Researcher: A glutamate on a target helix, flanked by antibody arginines, marks this site. The target is an XRE-family helix-turn-helix domain from a Coprobacillaceae DNA-binding transcriptional regulator, and the binder is an Fv.

Target: MYNNFNLRIGQYLKNARKKNGLTQEELGKMIGKSKAWYVDIERGKNNLYFSDAKSLCEALNIDINELAKYAGGNDFHPKK

Starting design: VH: QVQLQQSGPGLVKPSQTLSLTCAISGDSVSTIKAFWNWIRQSPSRGLEWLGRIFYSSRWLNDYALSVKSRITINPDTSKNQFSLQLNSVTPEDTAVYYCARRRFIGDRLSQIWGQGTLVTVSS VL: DIQMTQSPSSLSASVGDRVTITCRASQTVDIYLAWYQQKPGKAPKLLIYAATNLQSGVPSRFSGSGSGTDFTLTISSLQPEDFATYYCQQWYSLVTFGQGTKVEIK

The predicted pose of the binder on its target:
Amino acid sequence: MYNNFNLRIGQYLKNARKKNGLTQEELGKMIGKSKAWYVDIERGKNNLYFSDAKSLCEALNIDINELAKYAGGNDFHPKK
Amino acid sequence: QVQLQQSGPGLVKPSQTLSLTCAISGDSVSTIKAFWNWIRQSPSRGLEWLGRIFYSSRWLNDYALSVKSRITINPDTSKNQFSLQLNSVTPEDTAVYYCARRRFIGDRLSQIWGQGTLVTVSS
Amino acid sequence: DIQMTQSPSSLSASVGDRVTITCRASQTVDIYLAWYQQKPGKAPKLLIYAATNLQSGVPSRFSGSGSGTDFTLTISSLQPEDFATYYCQQWYSLVTFGQGTKVEIK
Repeated sequence: MYNNFNLRIGQYLKNARKKNGLTQEELGKMIGKSKAWYVDIERGKNNLYFSDAKSLCEALNIDINELAKYAGGNDFHPKK
Repeated sequence: QVQLQQSGPGLVKPSQTLSLTCAISGDSVSTIKAFWNWIRQSPSRGLEWLGRIFYSSRWLNDYALSVKSRITINPDTSKNQFSLQLNSVTPEDTAVYYCARRRFIGDRLSQIWGQGTLVTVSS
Repeated sequence: DIQMTQSPSSLSASVGDRVTITCRASQTVDIYLAWYQQKPGKAPKLLIYAATNLQSGVPSRFSGSGSGTDFTLTISSLQPEDFATYYCQQWYSLVTFGQGTKVEIK
């Protein structure tokens, strides 16, 4: 149900949201989503569509490329 | 230095519309992640949040359920103000009305209040 | 709609006393709780935000604790200037205030 990529996205977004002084309800509303939907993203329960990731990064004033790097683990090597 | 200056009539007749304005200096009403609130205080109900507006790609609002059918909060970016309109007032709407800004600058909360306006609803 | 209930409604205490005021939410507000001080004729003044964070310029005798539904404001050594009414306020889901606690100094 959860995967490491979605968990790391949720962690990054949570930290950025707190730095912006926003509640989960407020951030959800800013991007046209429910509080429940956003809570599930922070918990890593659901995949984040690219369009929603773009909206979140704009609202939080964060770089989508840095989010993607964090979610994938900067030095991750899937084999060897 | 951010200041909020309130203006508007202090006496309103029952069934009419209460209108107040909050002028902003030292900040912009369209500042991202700033929340512009109206709050009132009366002896019978204490402090009561009425609603807010904020800008994020578009203007957004939230209103308290108790007044949602009667309230409108609007920005005026050209005058750097925001307003409160409360329709169909009764004597129970008599209160001191405050505007307030909530904004985080980094991890620290900045909260600024207007001076307060007593509005009496009476015949 | 989240109701905030404060205890006690009023209290009298002497200078130097430890004063504790509680606030209970009807459902979780996580850490999204603030404490305000209000003196007659003035707007509320923020003391504590996010349950435990002391606002700049507020004396260190004020502290906040709790999370979820149960919160406490403590004044470790009451001073004459602490005569005021204190309010809790949640911003987890919309915004609501507690009914207030009046602190009188004997």

Modeller: Every gain, loss or tie here is a computed estimate, as is every structure, and none is measured. Binder residues carry VH or VL and are numbered sequentially along each chain; unprefixed residues are the target's. Each step is compared with the incumbent, the best design so far.

Researcher: VH F104, in CDR-H3, rests against target G21. Would ordering VH F104Y give me a better binder?

Modeller: Yes, a better one is predicted, and it becomes the incumbent. Tyrosine covers N20 as well as G21, so its polar tip may suit this end of the helix. Other contacts shift too: VH S56 gains a hydrogen bond to the M30 backbone and VL D30 a salt bridge to K18, while VL W91 and VL L94 loosen from T23 and E25.

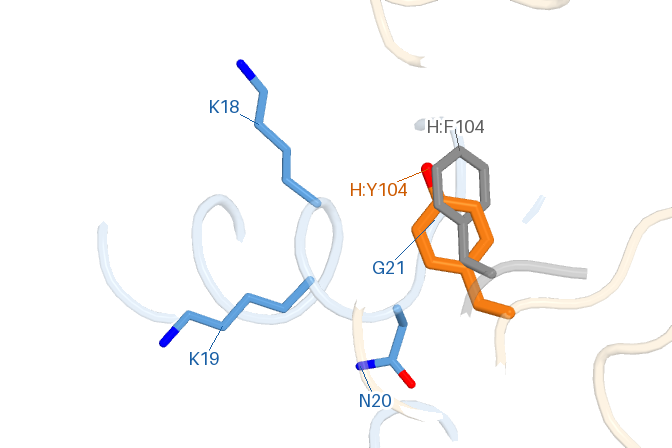
VH F104Y beside target K18, K19, N20 and G21, with the old side chain gray, the new one orange and the target blue. Dashes in these pictures mark polar contacts in a single prediction; the text goes by what most predictions agree on, which may be fewer bonds.

Researcher: VH F54 lies against K29, VH Y104 covers N20 and G21, and VH G106 grazes K19. Might VH F54D + VH Y104R + VH G106N bind more poorly?

Modeller: Yes, far poorer binding is expected, and no reliable pose emerges. Trading aromatic rings for charges may remove useful packing, though no single substitution can be blamed.

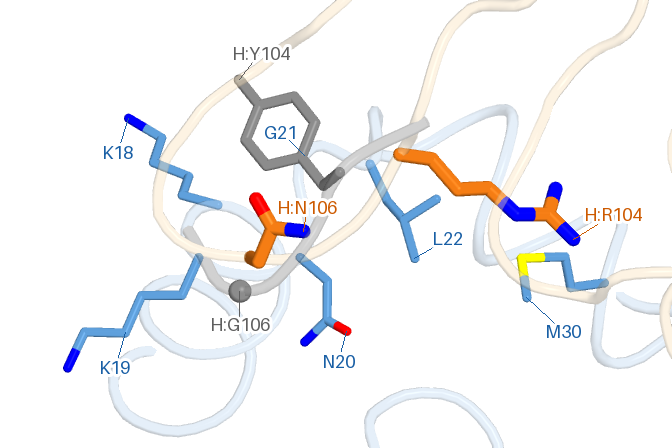
VH Y104R and VH G106N overlaid on the earlier pose, near target K18 through L22.

Researcher: VH L60 touches K29, and VL S93 skims E25 and K35. VL Y32, in CDR-L1, hydrogen-bonds to R17 and the L22 backbone while lying against L22 and T23. With VH L60Q + VL Y32G + VL S93G, would the binder hold on more firmly?

Modeller: No, far less firmly by prediction, with no dependable placement. Glycines would remove side-chain contacts and may loosen the loops, but the effects cannot be separated.

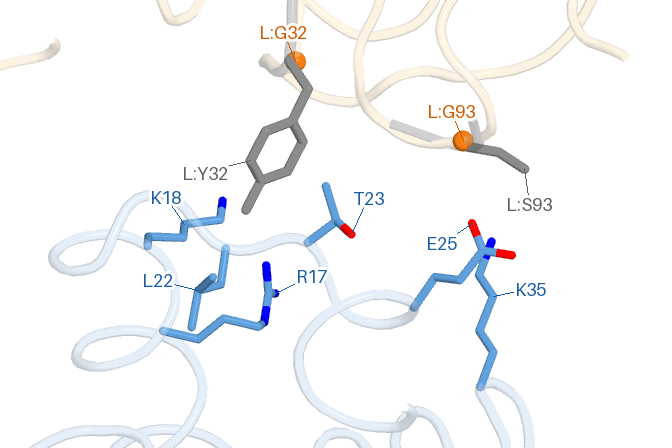
VL Y32G and VL S93G overlaid on the earlier pose, near target R17, L22, T23, E25 and K35.

Researcher: VH S56 sits against M30 and bonds to its backbone, VH N61 makes a backbone hydrogen bond with K29, and VL Y32 bonds to R17 and L22. True or false: VH S56I + VH N61D + VL Y32F would boost affinity.

Modeller: False; computed affinity falls steeply, and the pose is uncertain. Losing the serine and tyrosine hydroxyls is a plausible cause, although the added charge could also matter.

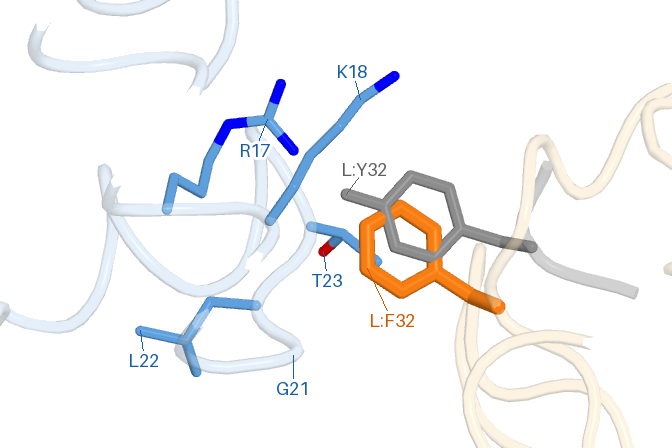
VL Y32F near target R17, L22 and T23.

Researcher: VH R102, in CDR-H3, forms a salt bridge with that glutamate, E26, and bonds to the G21 backbone. Rate VH R102K as positive, negative or null for affinity.

Modeller: Strongly negative, the prediction says, with no convincing pose. Lysine keeps the charge, so arginine's branched tip is probably needed to reach E26 and G21 together.

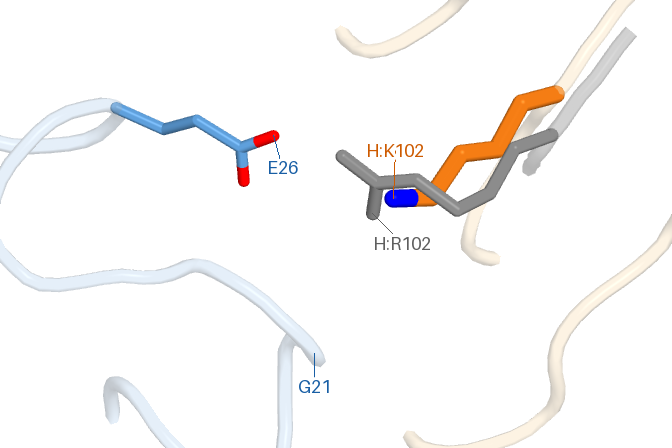
VH R102K with target G21 and E26.

Researcher: VH S56, in CDR-H2, nestles against M30 and its backbone. Would ordering VH S56R get me a better binder?

Modeller: No, a much worse one is predicted, without a settled pose. Arginine may be too bulky for such a close approach.

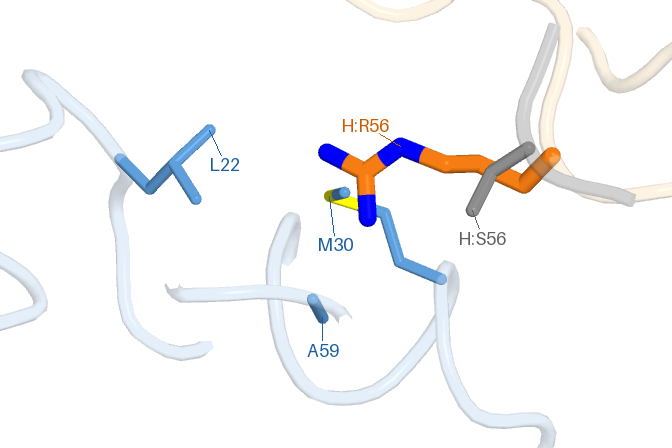
VH S56R overlaid on the earlier pose, near target L22, M30 and A59.

Researcher: VL W91, in CDR-L3, only brushes G21, T23 and E26. Might VL W91T be expected to bind more poorly?

Modeller: Yes, much poorer binding is expected. Threonine still skims T23 and E26, but VH R102 loses its bonds to G21 and E26. The large ring may serve to hold that arginine in place.

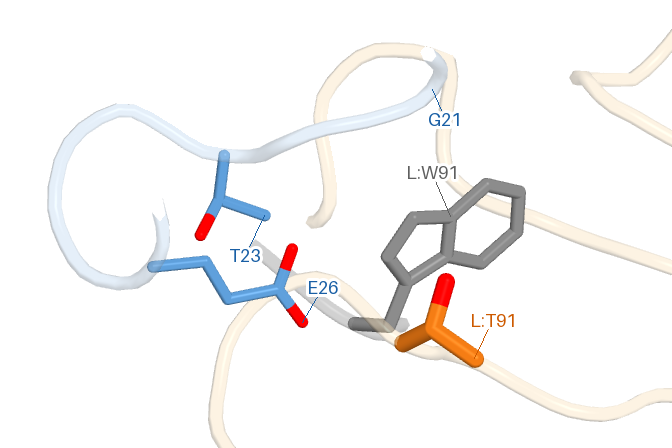
VL W91T near target G21, T23 and E26.

Researcher: VL Y32 bonds to R17 and L22 and leans on T23. Would VL Y32H give a firmer hold?

Modeller: No, the modelled hold is weaker. Histidine stays against T23 but loses R17 and L22, perhaps because it cannot reach as far as tyrosine's hydroxyl. VH S56 also loses its bond to M30.

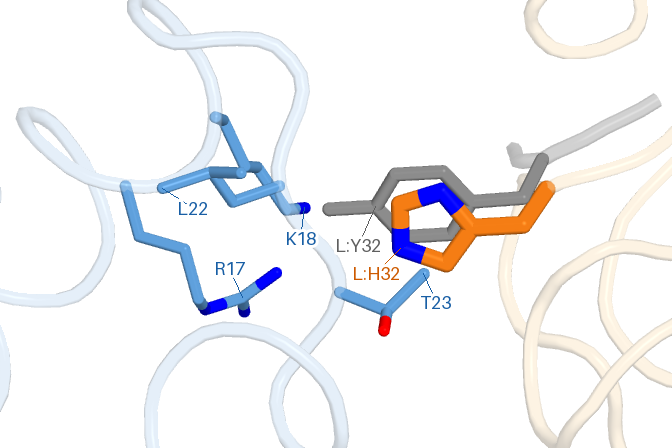
VL Y32H near target R17, K18, L22 and T23.

Researcher: VH F35, in CDR-H1, presses against L22 and E26. True or false: VH F35H would raise affinity.

Modeller: False; predicted affinity drops sharply, and no trustworthy pose remains. A smaller, polar ring probably makes a poor partner for the hydrophobic L22.

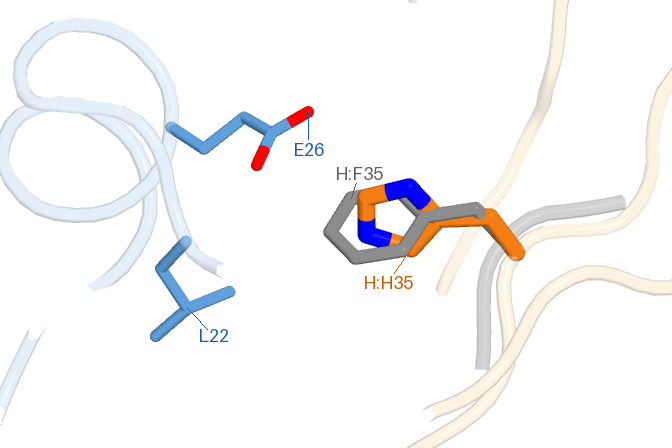
VH F35H overlaid on the earlier pose, beside target L22 and E26.

Researcher: VH K33 hydrogen-bonds to N20, VH R58 grazes K29, M30 and G32, and VL Y32 engages R17, L22 and T23. Is VH K33R + VH R58N + VL Y32Q positive, negative or null?

Modeller: Negative, by prediction. VH R33 keeps the N20 bond, adds packing there and bonds to the A59 backbone. However, VH N58 makes no lasting contact, VL Q32 retains only T23, and VL D30 loses K18. Those losses may outweigh the gains.

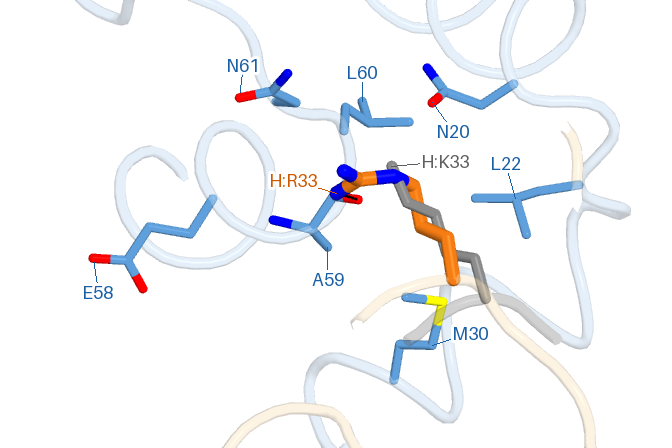
VH K33R near target N20, L22, M30 and A59.

Researcher: VL I31, in CDR-L1, has no stable contact with the target. Would ordering VL I31D give me a better binder?

Modeller: Yes, predicted binding improves, and it joins VH F104Y in the incumbent. Aspartate forms a salt bridge with K18, which VL D30 already engages, so complementing that positive charge is the likely benefit. VH K33 also settles against L22.

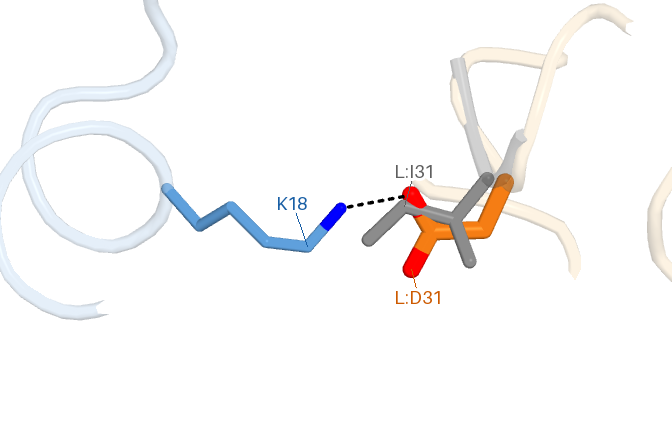
VL I31D with target K18.

Researcher: VH R108, in CDR-H3, also lacks a lasting target contact. Might VH R108K bind more poorly?

Modeller: No; binding is expected to be similar, so the incumbent stays. Lysine likewise stays clear of the target and keeps the charge. New contacts from VH R58 to K29 and VL W91 to T23 bring no evident benefit.

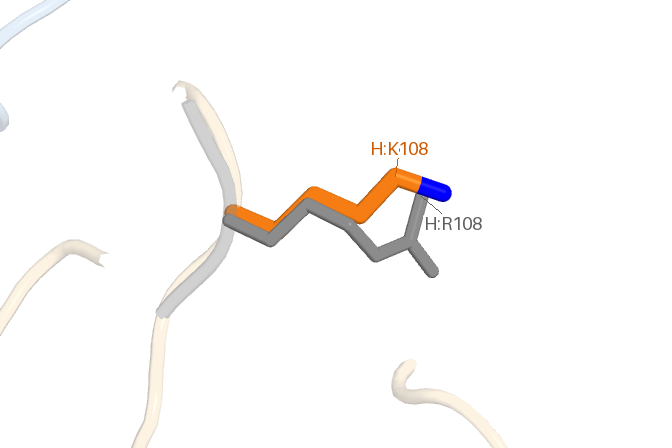
VH R108K, with no target residue close enough to draw.

Researcher: VH S56 bonds to the M30 backbone, VH L60 rests on K29, and VH G106 brushes K19. Would VH S56R + VH L60S + VH G106H hold the target more firmly?

Modeller: No, far less firmly in the prediction. VH R56 touches M30 and A59, bonds to the target S55 backbone and pairs with E58. VH S60 keeps K29, while VH H106 finds no steady partner. VH K33 loses L22 and A59, so the bulky arginine may be crowding it. That would fit the result for VH S56R alone, though the other substitutions may contribute.

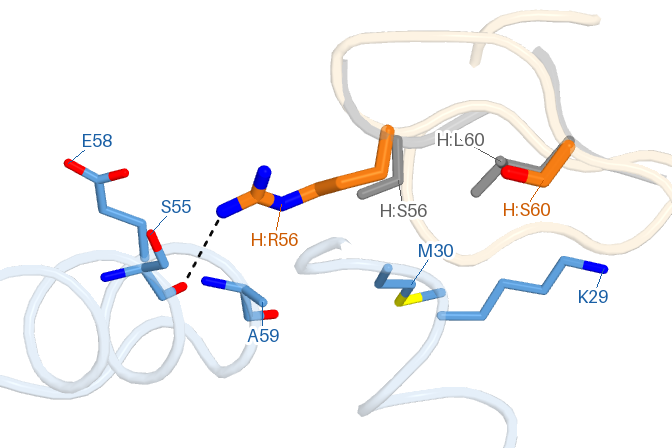
VH S56R and VH L60S near target K29, M30, S55, E58 and A59.

Researcher: VH D107, in CDR-H3, just reaches K19. True or false: VH D107G would boost affinity.

Modeller: False; computed affinity stays about level, and the incumbent stands. Glycine grazes K19 too, suggesting that the aspartate contributes little.

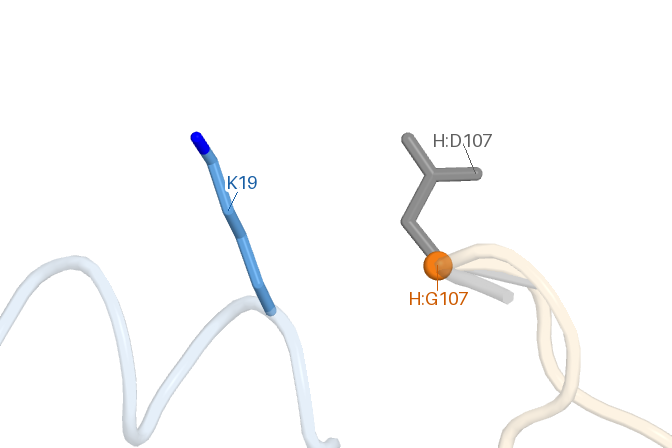
VH D107G beside target K19.

Researcher: VH K33 contacts N20, L22 and the A59 backbone, and VH D107 skims K19. VL Y92, in CDR-L3, lightly touches T23, Q24, E25 and K35. How do you rate VH K33R + VH D107G + VL Y92D for affinity?

Modeller: Positive, by prediction, and all three enter the incumbent. VL D92 forms a salt bridge with K35, VH R33 keeps the lysine's contacts and adds packing against N20, and VH G107 still skims K19. VH R58 also bonds to the K29 backbone. The new charge pair and fuller packing are plausible reasons, but neither is isolated.

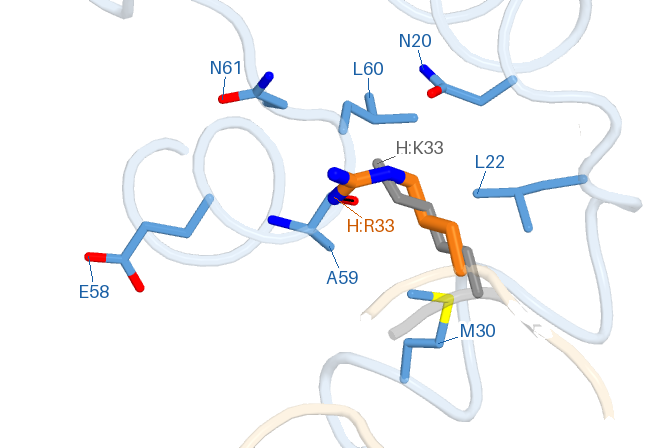
VH K33R among target N20, L22, M30 and A59.

Researcher: VH R52, in CDR-H2, lies against E26 and forms a salt bridge with it. Would ordering VH R52L improve on what I have now?

Modeller: No, a far worse binder is predicted. Leucine hardly reaches E26, VH D62 ends up near the like-charged E25, and VH R33 loses L22. This acidic patch appears to need the positive charge.

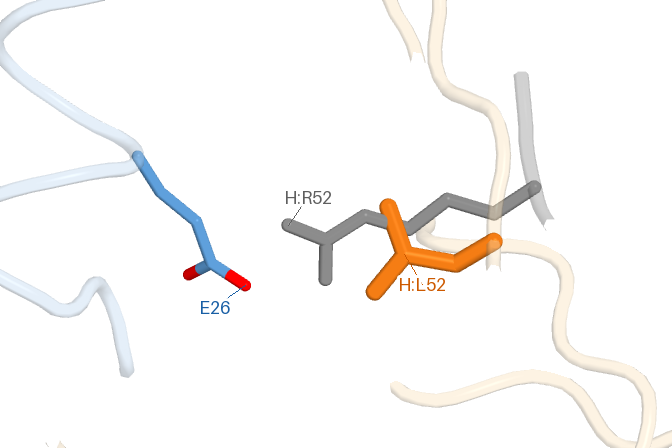
VH R52L beside target E26.

Researcher: VL Y32 still bonds to R17 and the L22 backbone and rests on T23. Might VL Y32V bind more poorly?

Modeller: Yes, poorer binding is expected. Valine only grazes T23, and VH contacts with L22, K29 and M30 are lost, despite new bonds elsewhere to E25 and K35. It probably lacks the reach and hydroxyl that suit this spot.

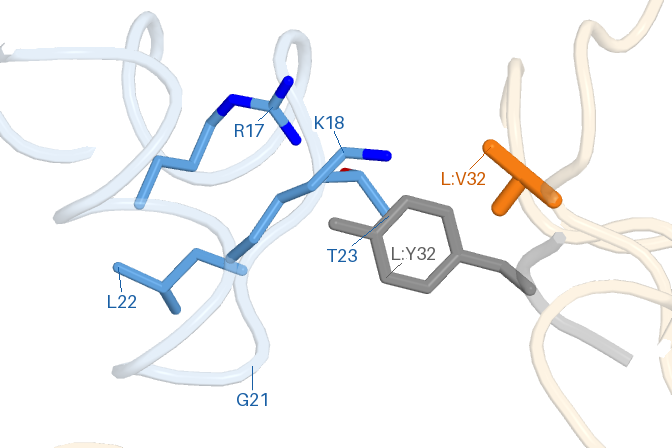
VL Y32V near target R17, G21, L22 and T23.

Researcher: Which design comes out best overall?

Modeller: The incumbent carrying VH K33R + VH F104Y + VH D107G + VL I31D + VL Y92D. It is predicted to bind far better than the start, with a confidently modelled interface.

Final design: VH: QVQLQQSGPGLVKPSQTLSLTCAISGDSVSTIRAFWNWIRQSPSRGLEWLGRIFYSSRWLNDYALSVKSRITINPDTSKNQFSLQLNSVTPEDTAVYYCARRRYIGGRLSQIWGQGTLVTVSS VL: DIQMTQSPSSLSASVGDRVTITCRASQTVDDYLAWYQQKPGKAPKLLIYAATNLQSGVPSRFSGSGSGTDFTLTISSLQPEDFATYYCQQWDSLVTFGQGTKVEIK

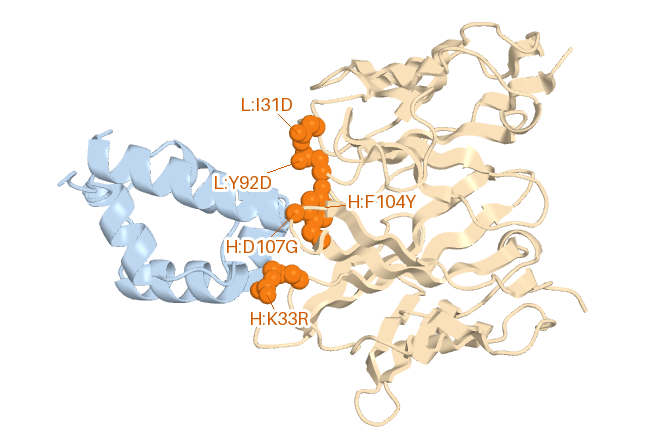
The final complex, with the target pale blue, the binder pale orange and the side chains that differ from the start as orange spheres.

Researcher: What does this target want from a binder?

Modeller: At the centre, the predictions favor arginines facing E26, namely VH R52 and VH R102, with VL W91 apparently bracing the latter. Around the target loop from G21 to T23, they favor aromatics: a nonpolar VH F35 against L22, VH Y104 over N20 and G21, and VL Y32 bonding to R17 and the L22 backbone.

At the edges, they favor acids facing lysines. VL D31 opposite K18 helps on its own, while VL D92 opposite K35 is supported only in combination, as is VH R33 at N20. VH positions 107 and 108 tolerate the substitutions tried.

The predictions argue against bulk at VH S56, smaller replacements for the central aromatics, and giving up either arginine at E26, where even a lysine fails to stand in for VH R102.